Q: The target is the CRAL-TRIO domain of the phosphatidylinositol transfer protein SFH5 from Ajellomyces capsulatus: ATYSSSKFQGLGYVANYKDQNQGKVVFTWNIYGSVKDANRTFGDVDEFIKWRVALMEMAVKDLKLSEATSVIDYSGEDPYQMIQVHDYQNVSFLRLNPTIKSATKQTIDVFSTAYPELLKEKFFVNVPALMGWVFTALKVFLSKNTIRKFHPITNGVNLAREFSFADELPKSYGGKADELA

The starting design is a 67-residue minibinder: SFEDMSPAEKHRVQLKHVRKVVRVEFKASIRRKRGPGAVSEDELEAMFLEFFAENYDSILNIMDIFQ

Backbone model:
């Protein structure tokens, strides 16, 4: 497939988990620390966007497959449970590479335009305390709904406790499972 | 009101508030690490100014993520 290029190895994963109350939850994992050469990974913007859209389409397919196999859902609950995890382990915030910044912004723009109703929550893990402080400041300018969707977490091992399926997450994020591969 | 501002004006207002919050949080973090009273307020202010200057680009990048 178009996203199998070695340029993107280790950068993105789609994983499925089961929440006790909400059913299937689909994660897209964005592992920025896996990038060894930002120019190689993000330099051809069209190729990167194509890859990132392909990753998102995998996640959407997993959500739609879950719906296709479900018994008739009498609930008014939205069955779509899309979680984005953005892992910044080994990424310097002092000298954030402009190419990584552009890729992040373009990813947000694509998802906001094409899939606005699918995104439930965004977790920013292994980030400096500064990120949380800036978010605190920006809250006064954001709606409650927006605030509820953003979760900066300084230490990535504290991620799993946010979910009923904590043990299914990789150990590096506080779970008991093997690391993403 | 904020909603009526141009993008450039919104950014300036947001950055001014970010600086204010970062000052408070940074100083609190130093006090927590070193103990209350271990660093004078004059020293805390100098440390903040250096921290903010060193992290200015990071702060702008973080602000962009939440836009």
């Amino acid at each position: 497939a178009t996203y199998s290029s070695s340029k993107f190895q280790g950068l993105g994963y789609v994983a499925n988990y089961k929440d006790q109350n909400q059913g299937k939850v689909v994660f897209t994992w964005n592992i920025y620390g896996s990038v060894k050469d930002a120019n190689r990974t993000f330099g051809d913007v069209d190729e990167f966007i194509k890859w990132r859209v392909a990753l998102m389409e995998m996640a959407v397919k997993d959500l739609k497959l879950s719906e296709a196999t479900s018994v008739i859902d009498y609930s008014g609950e939205d069955p779509y449970q899309m979680i984005q995890v953005h892992d910044y382990q080994n990424v310097s915030f002092l000298r954030l590479n402009p190419t990584i910044k552009s890729a992040t912004k373009q990813t947000i723009d694509v998802f906001s335009t094409a899939y606005p109703e699918l995104l439930k929550e965004k977790f920013f893990v292994n980030v400096p305390a500064l990120m949380g402080w800036v978010f605190t400041a920006l809250k006064v300018f954001l709606s409650k709904n927006t605030i509820r969707k953003f979760h900066p977490i300084t230490n990535g091992v504290n991620l799993a406790r946010e979910f009923s399926f904590a043990d299914e997450l990789p150990k590096s994020y506080g779970g008991k499972a093997d690391e993403l591969a | 009101s904020f909603e009526d501002m141009s993008p450039a004006e919104k950014h300036r207002v947001q950055l001014k508030h970010v600086r204010k919050v970062v000052r408070v949080e940074f100083k609190a973090s130093i006090r927590r690490k070193r103990g209350p009273g271990a660093v004078s307020e004059d020293e805390l202010e100098a440390m903040f100014l250096e921290f903010f200057a060193e992290n200015y680009d990071s702060i702008l990048n973080i602000m962009d993520i939440f836009q």

Where do they meet?

A: Two binder helices cover a largely hydrophobic site. The first lies along target residues including Trp133, Ala137, Leu138 and Phe141, while the second reaches Phe93, Lys101, Phe124, Leu130 and Met131. Every target residue discussed is numbered 88 or higher. All structures and changes in binding here come from computation, not measurement.

Q: Binder Ile59, in the second helix, rests on target Leu130 and Val134. What does Ile59→Met do?

A: Predicted affinity is about the same, so the parent sequence keeps isoleucine. Methionine only grazes those residues, and its flexible chain seems to offer no better fit.

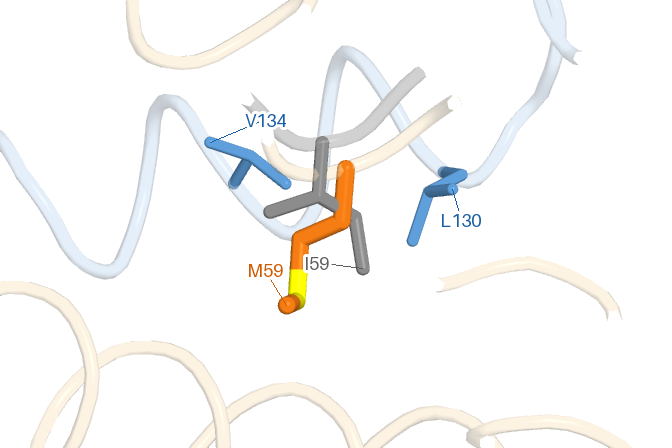
Ile59→Met beside target Leu130 and Val134, with the old side chain gray, the new one orange and target residues blue. Dashes in these pictures mark polar contacts in a single prediction; some don't hold up in repeat predictions, and the text doesn't count them.

Q: In the first helix, Gln14 touches target Leu138 and Phe141; in the second, Ile65 touches Phe124 and Met131. What about Gln14→Tyr with Ile65→Trp?

A: The pair is predicted to weaken binding and is dropped. Tyr14 keeps the same partners, while Trp65 leaves Met131 and spreads across target Tyr88, Phe93, Thr104, Ile108 and Phe124. Binder Ser58 loses a hydrogen bond to the target backbone. The added bulk may disturb the fit, though neither substitution can be blamed alone.

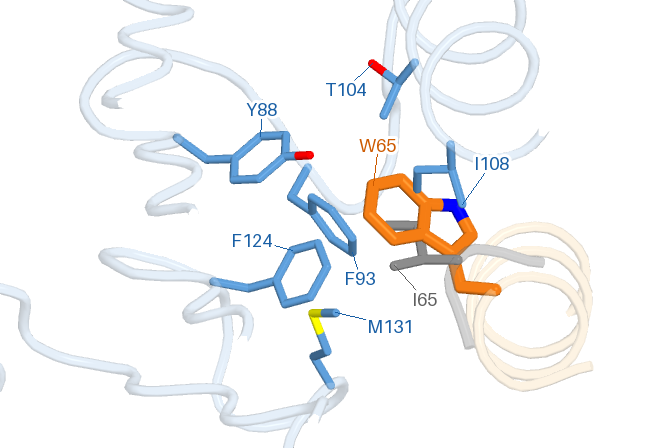
Ile65→Trp among target Tyr88, Phe93, Thor104, Ile108, Phe124 and Met131.

Q: In the second helix, Asn55 meets target Leu94 and Leu130, and Phe66 meets Met131, Phe135, Leu138 and Phe150. How do Asn55→Met and Phe66→Tyr fare together?

A: Predicted affinity holds level, and neither is kept. Met55 adds target Phe93 and Tyr66 hydrogen-bonds to the Met131 backbone, but binder Asp64 loses its salt bridge to Lys101. Gains and losses may cancel.

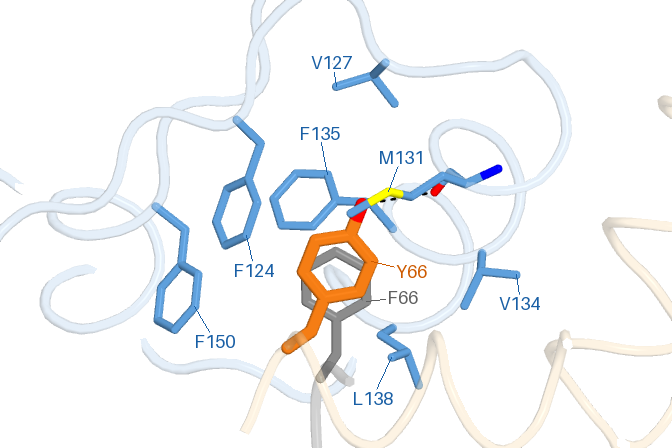
Phe66→Tyr with target residues including Phe124, Met131, Phe135, Leu138 and Phe150.

Q: Suppose Gln14→Trp, beside target Leu138 and Phe141, comes with Asp64→Glu at that salt bridge?

A: There is little predicted change, so the parent sequence stays. Trp14 touches the same pair and Glu64 still bridges to Lys101, suggesting that these larger side chains merely reproduce existing interactions.

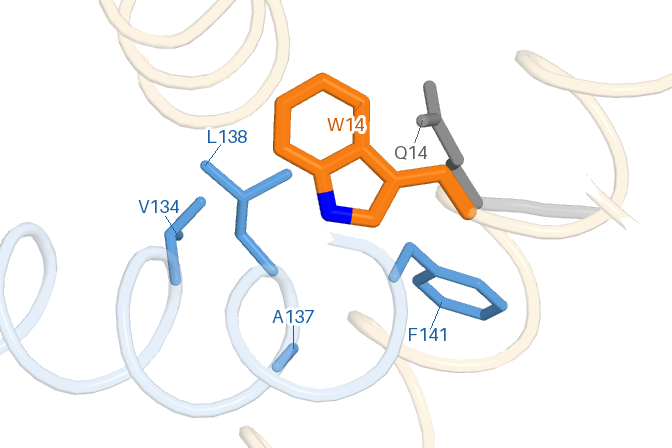
Gln14→Trp near target Val134, Ala137, Leu138 and Phe141.

Q: His17, in the first helix, lies against target Ala137 and Phe141. What follows from His17→Ile?

A: Predicted affinity increases, and this candidate becomes the parent sequence. Ile17 has the same partners, and binder Val21 picks up target Thr136. A nonpolar side chain probably suits the methyl group and aromatic ring here better than a polar imidazole does.

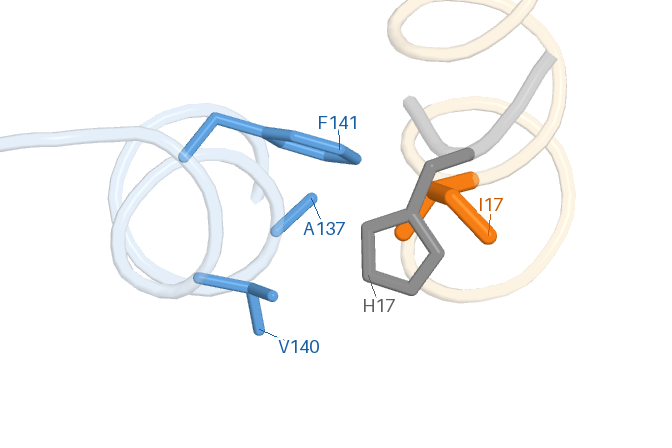
His17→Ile beside target Ala137, Val140 and Phe141.

Q: A helical turn away, Val13 also touches target Phe141. What about Val13→Tyr?

A: Predicted affinity falls, so valine stays. Tyrosine still reaches Phe141, but binder Ile17 loses contact with Ala137. The large ring may nudge its neighbor out of place.

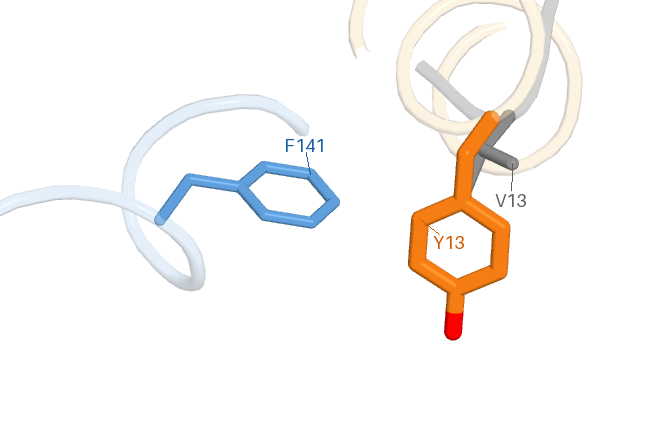
Val13→Tyr next to target Phe141.

Q: Phe2, in a binder loop, contacts target Phe141, and Gln14 contacts Leu138 and Phe141. What happens with Phe2→Met and Gln14→Met?

A: Predicted affinity rises slightly, and both enter the parent sequence. The contacts are unchanged and do not explain the gain. Methionine may suit this greasy patch better than glutamine's amide, but either substitution could be responsible.

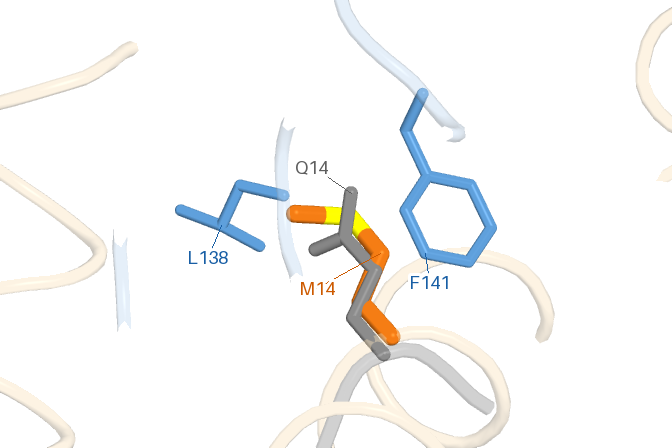
Gln14→Met beside target Leu138 and Phe141.

Q: Asn61, in the second helix, touches target Leu96 and hydrogen-bonds to Lys101 and the Phe93 backbone. What does Asn61→Phe do?

A: It is predicted to strengthen binding slightly and is carried forward. The ring gives up those hydrogen bonds and lies against Phe93, Leu96, Lys101 and Thor104. Burying nonpolar surface, perhaps including lysine's hydrocarbon stem, probably repays the loss.

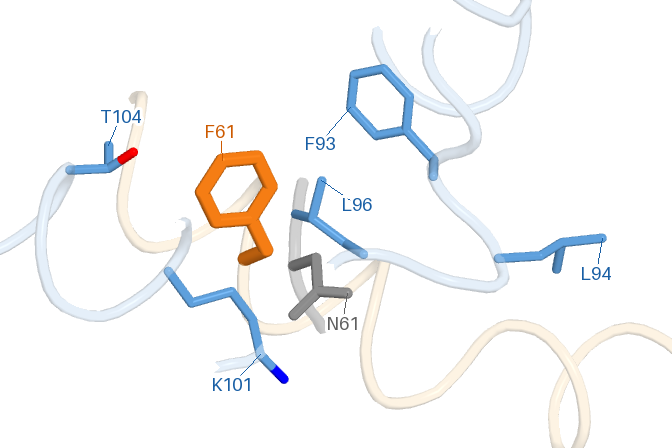
Asn61→Phe among target Phe93, Leu94, Leu96, Lys101 and Thor104.

Q: Glu25 and Phe26, in the first helix, both rest on target Trp133. How does Glu25→Leu with Phe26→Tyr turn out?

A: Predicted affinity decreases sharply, and the candidate is discarded. The binder can no longer be placed reliably, so its contacts cannot be interpreted. The arrangement around Trp133 may be important, but the two effects cannot be separated.

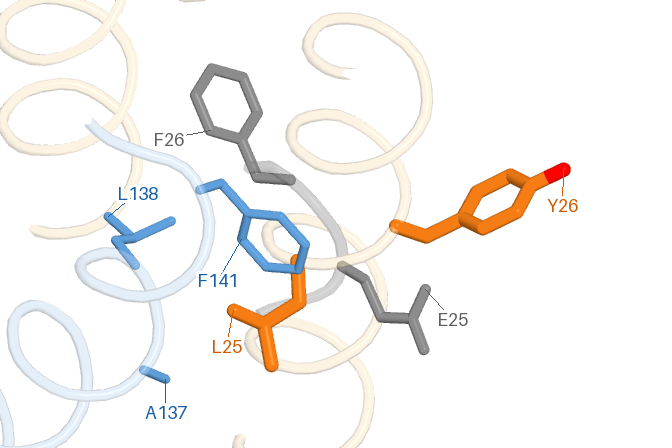
Glu25→Leu and Phe26→Tyr, with the old binder overlaid on the new pose and target Ala137, Leu138 and Phe141 drawn.

Q: Ile62, in the second helix, sits among target Phe93, Leu130, Met131 and Val134. And Ile62→Met?

A: Predicted affinity hardly moves, so isoleucine remains. Methionine retains those partners and adds Pro128. Either hydrophobic chain apparently fills the space adequately.

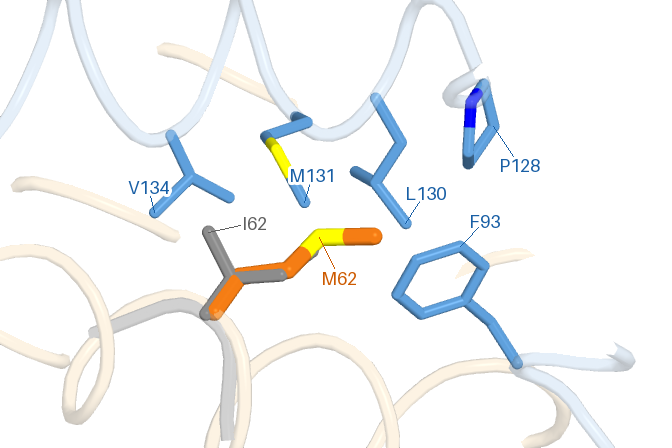
Ile62→Met among target Phe93, Pro128, Leu130, Met131 and Val134.

Q: Met14 touches target Leu138 and Phe141, while Phe61 covers Phe93, Leu96, Lys101 and Thor104. What about Met14→Leu with Phe61→Thr?

A: Together they are predicted to weaken binding, and neither is retained. Leu14 keeps its partners, but Thr61 reaches only Leu96. Losing the ring's coverage is a plausible cause, although leucine may contribute.

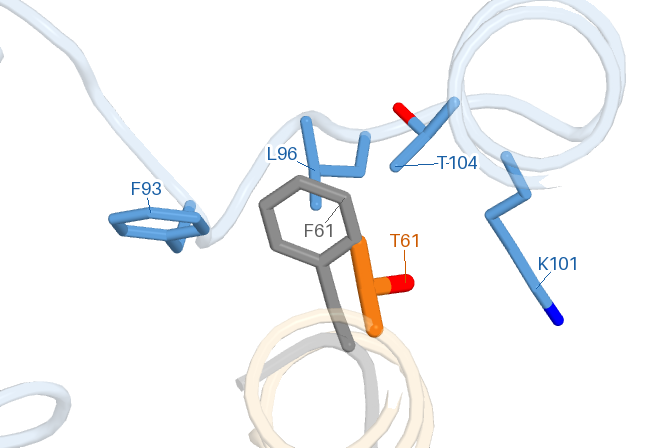
Phe61→Thr near target Phe93, Leu96, Lys101 and Thor104.

Q: Back at Ile59, against target Leu130 and Val134, what does Ile59→Tyr give?

A: Predicted affinity decreases, leaving the parent sequence unchanged. Tyrosine keeps both partners, and binder Glu54 and Asn55 gain polar contacts with target Arg95, but binder Met14 and Val18 lose Leu138. Unlike methionine, the rigid ring may be bulky enough to shift the helices unfavorably.

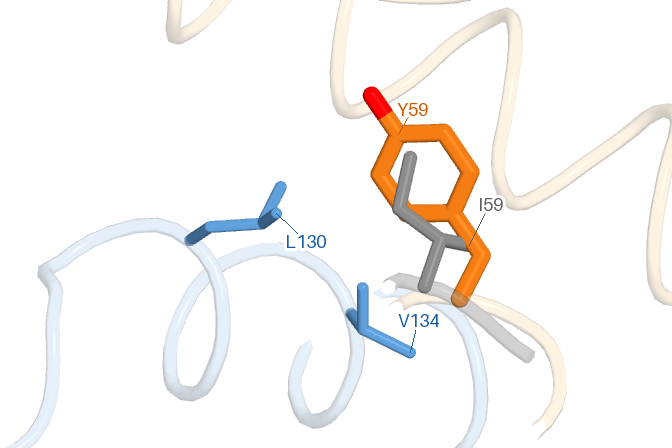
Ile59→Tyr beside target Leu130 and Val134.

Q: Phe61→Tyr adds a hydroxyl to the ring lying on target Phe93, Leu96, Lys101 and Thor104. What is the effect?

A: Predicted affinity falls, so phenylalanine stays. Tyrosine preserves those contacts and adds a hydrogen bond to target Tyr88, so contacts alone do not explain it. Stripping water from the hydroxyl may cost more than the bond returns.

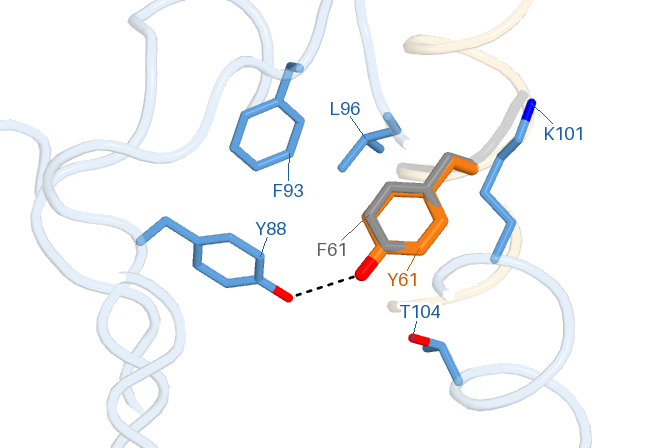
Phe61→Tyr among target Tyr88, Phe93, Leu96, Lys101 and Thor104.

Q: Ile65 now touches only target Phe124. How does Ile65→Val compare?

A: Predicted affinity is essentially unchanged, and the substitution is not kept. Valine still reaches Phe124, suggesting that isoleucine's extra carbon matters little.

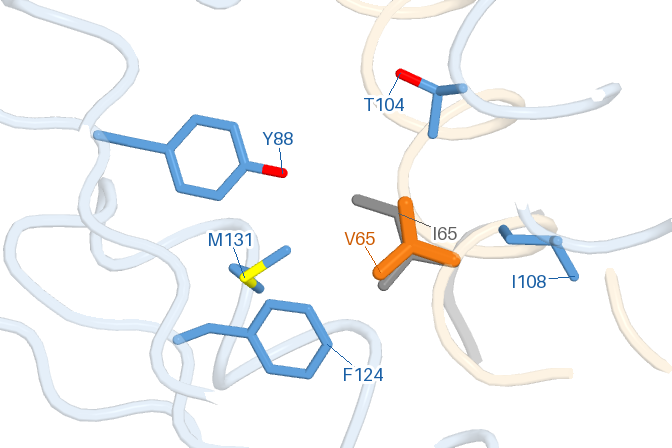
Ile65→Val near target Tyr88, Thr104, Ile108, Phe124 and Met131.

Q: Which design is best overall?

A: The one carrying Phe2→Met, Gln14→Met, His17→Ile and Asn61→Phe, whose predicted affinity is far above the starting design's. Its sequence is: SMEDMSPAEKHRVMLKIVRKVVRVEFKASIRRKRGPGAVSEDELEAMFLEFFAENYDSILFIMDIFQ

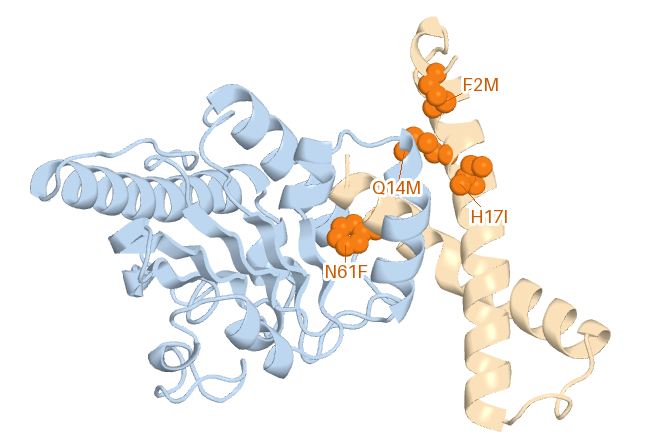
The final complex, with the target pale blue, the binder pale orange and side chains that differ from the start as orange spheres.

Q: What does this target want from a binder?

A: The predictions favor well-fitted nonpolar side chains. Around target Ala137, Leu138 and Phe141, that means binder Val13 and especially Ile17, with Met2 and Met14 supported only as a pair. Over target Phe93 and Leu96, they favor a plain aromatic ring at binder position 61.

Binder Ile59, Ile62, Ile65 and Phe66 carry much of the remaining modelled interface, with Val18, Val22 and Phe51. Methionine is tolerated at 59 or 62, and valine at 65. Binder Glu25 and Phe26 are best preserved against target Trp133.

The predictions argue against tyrosine at 13, 59 or 61, and against combining Tyr14 with Trp65 or Leu14 with Thr61. An extra contact or hydrogen bond is not, by itself, a reason to expect tighter binding.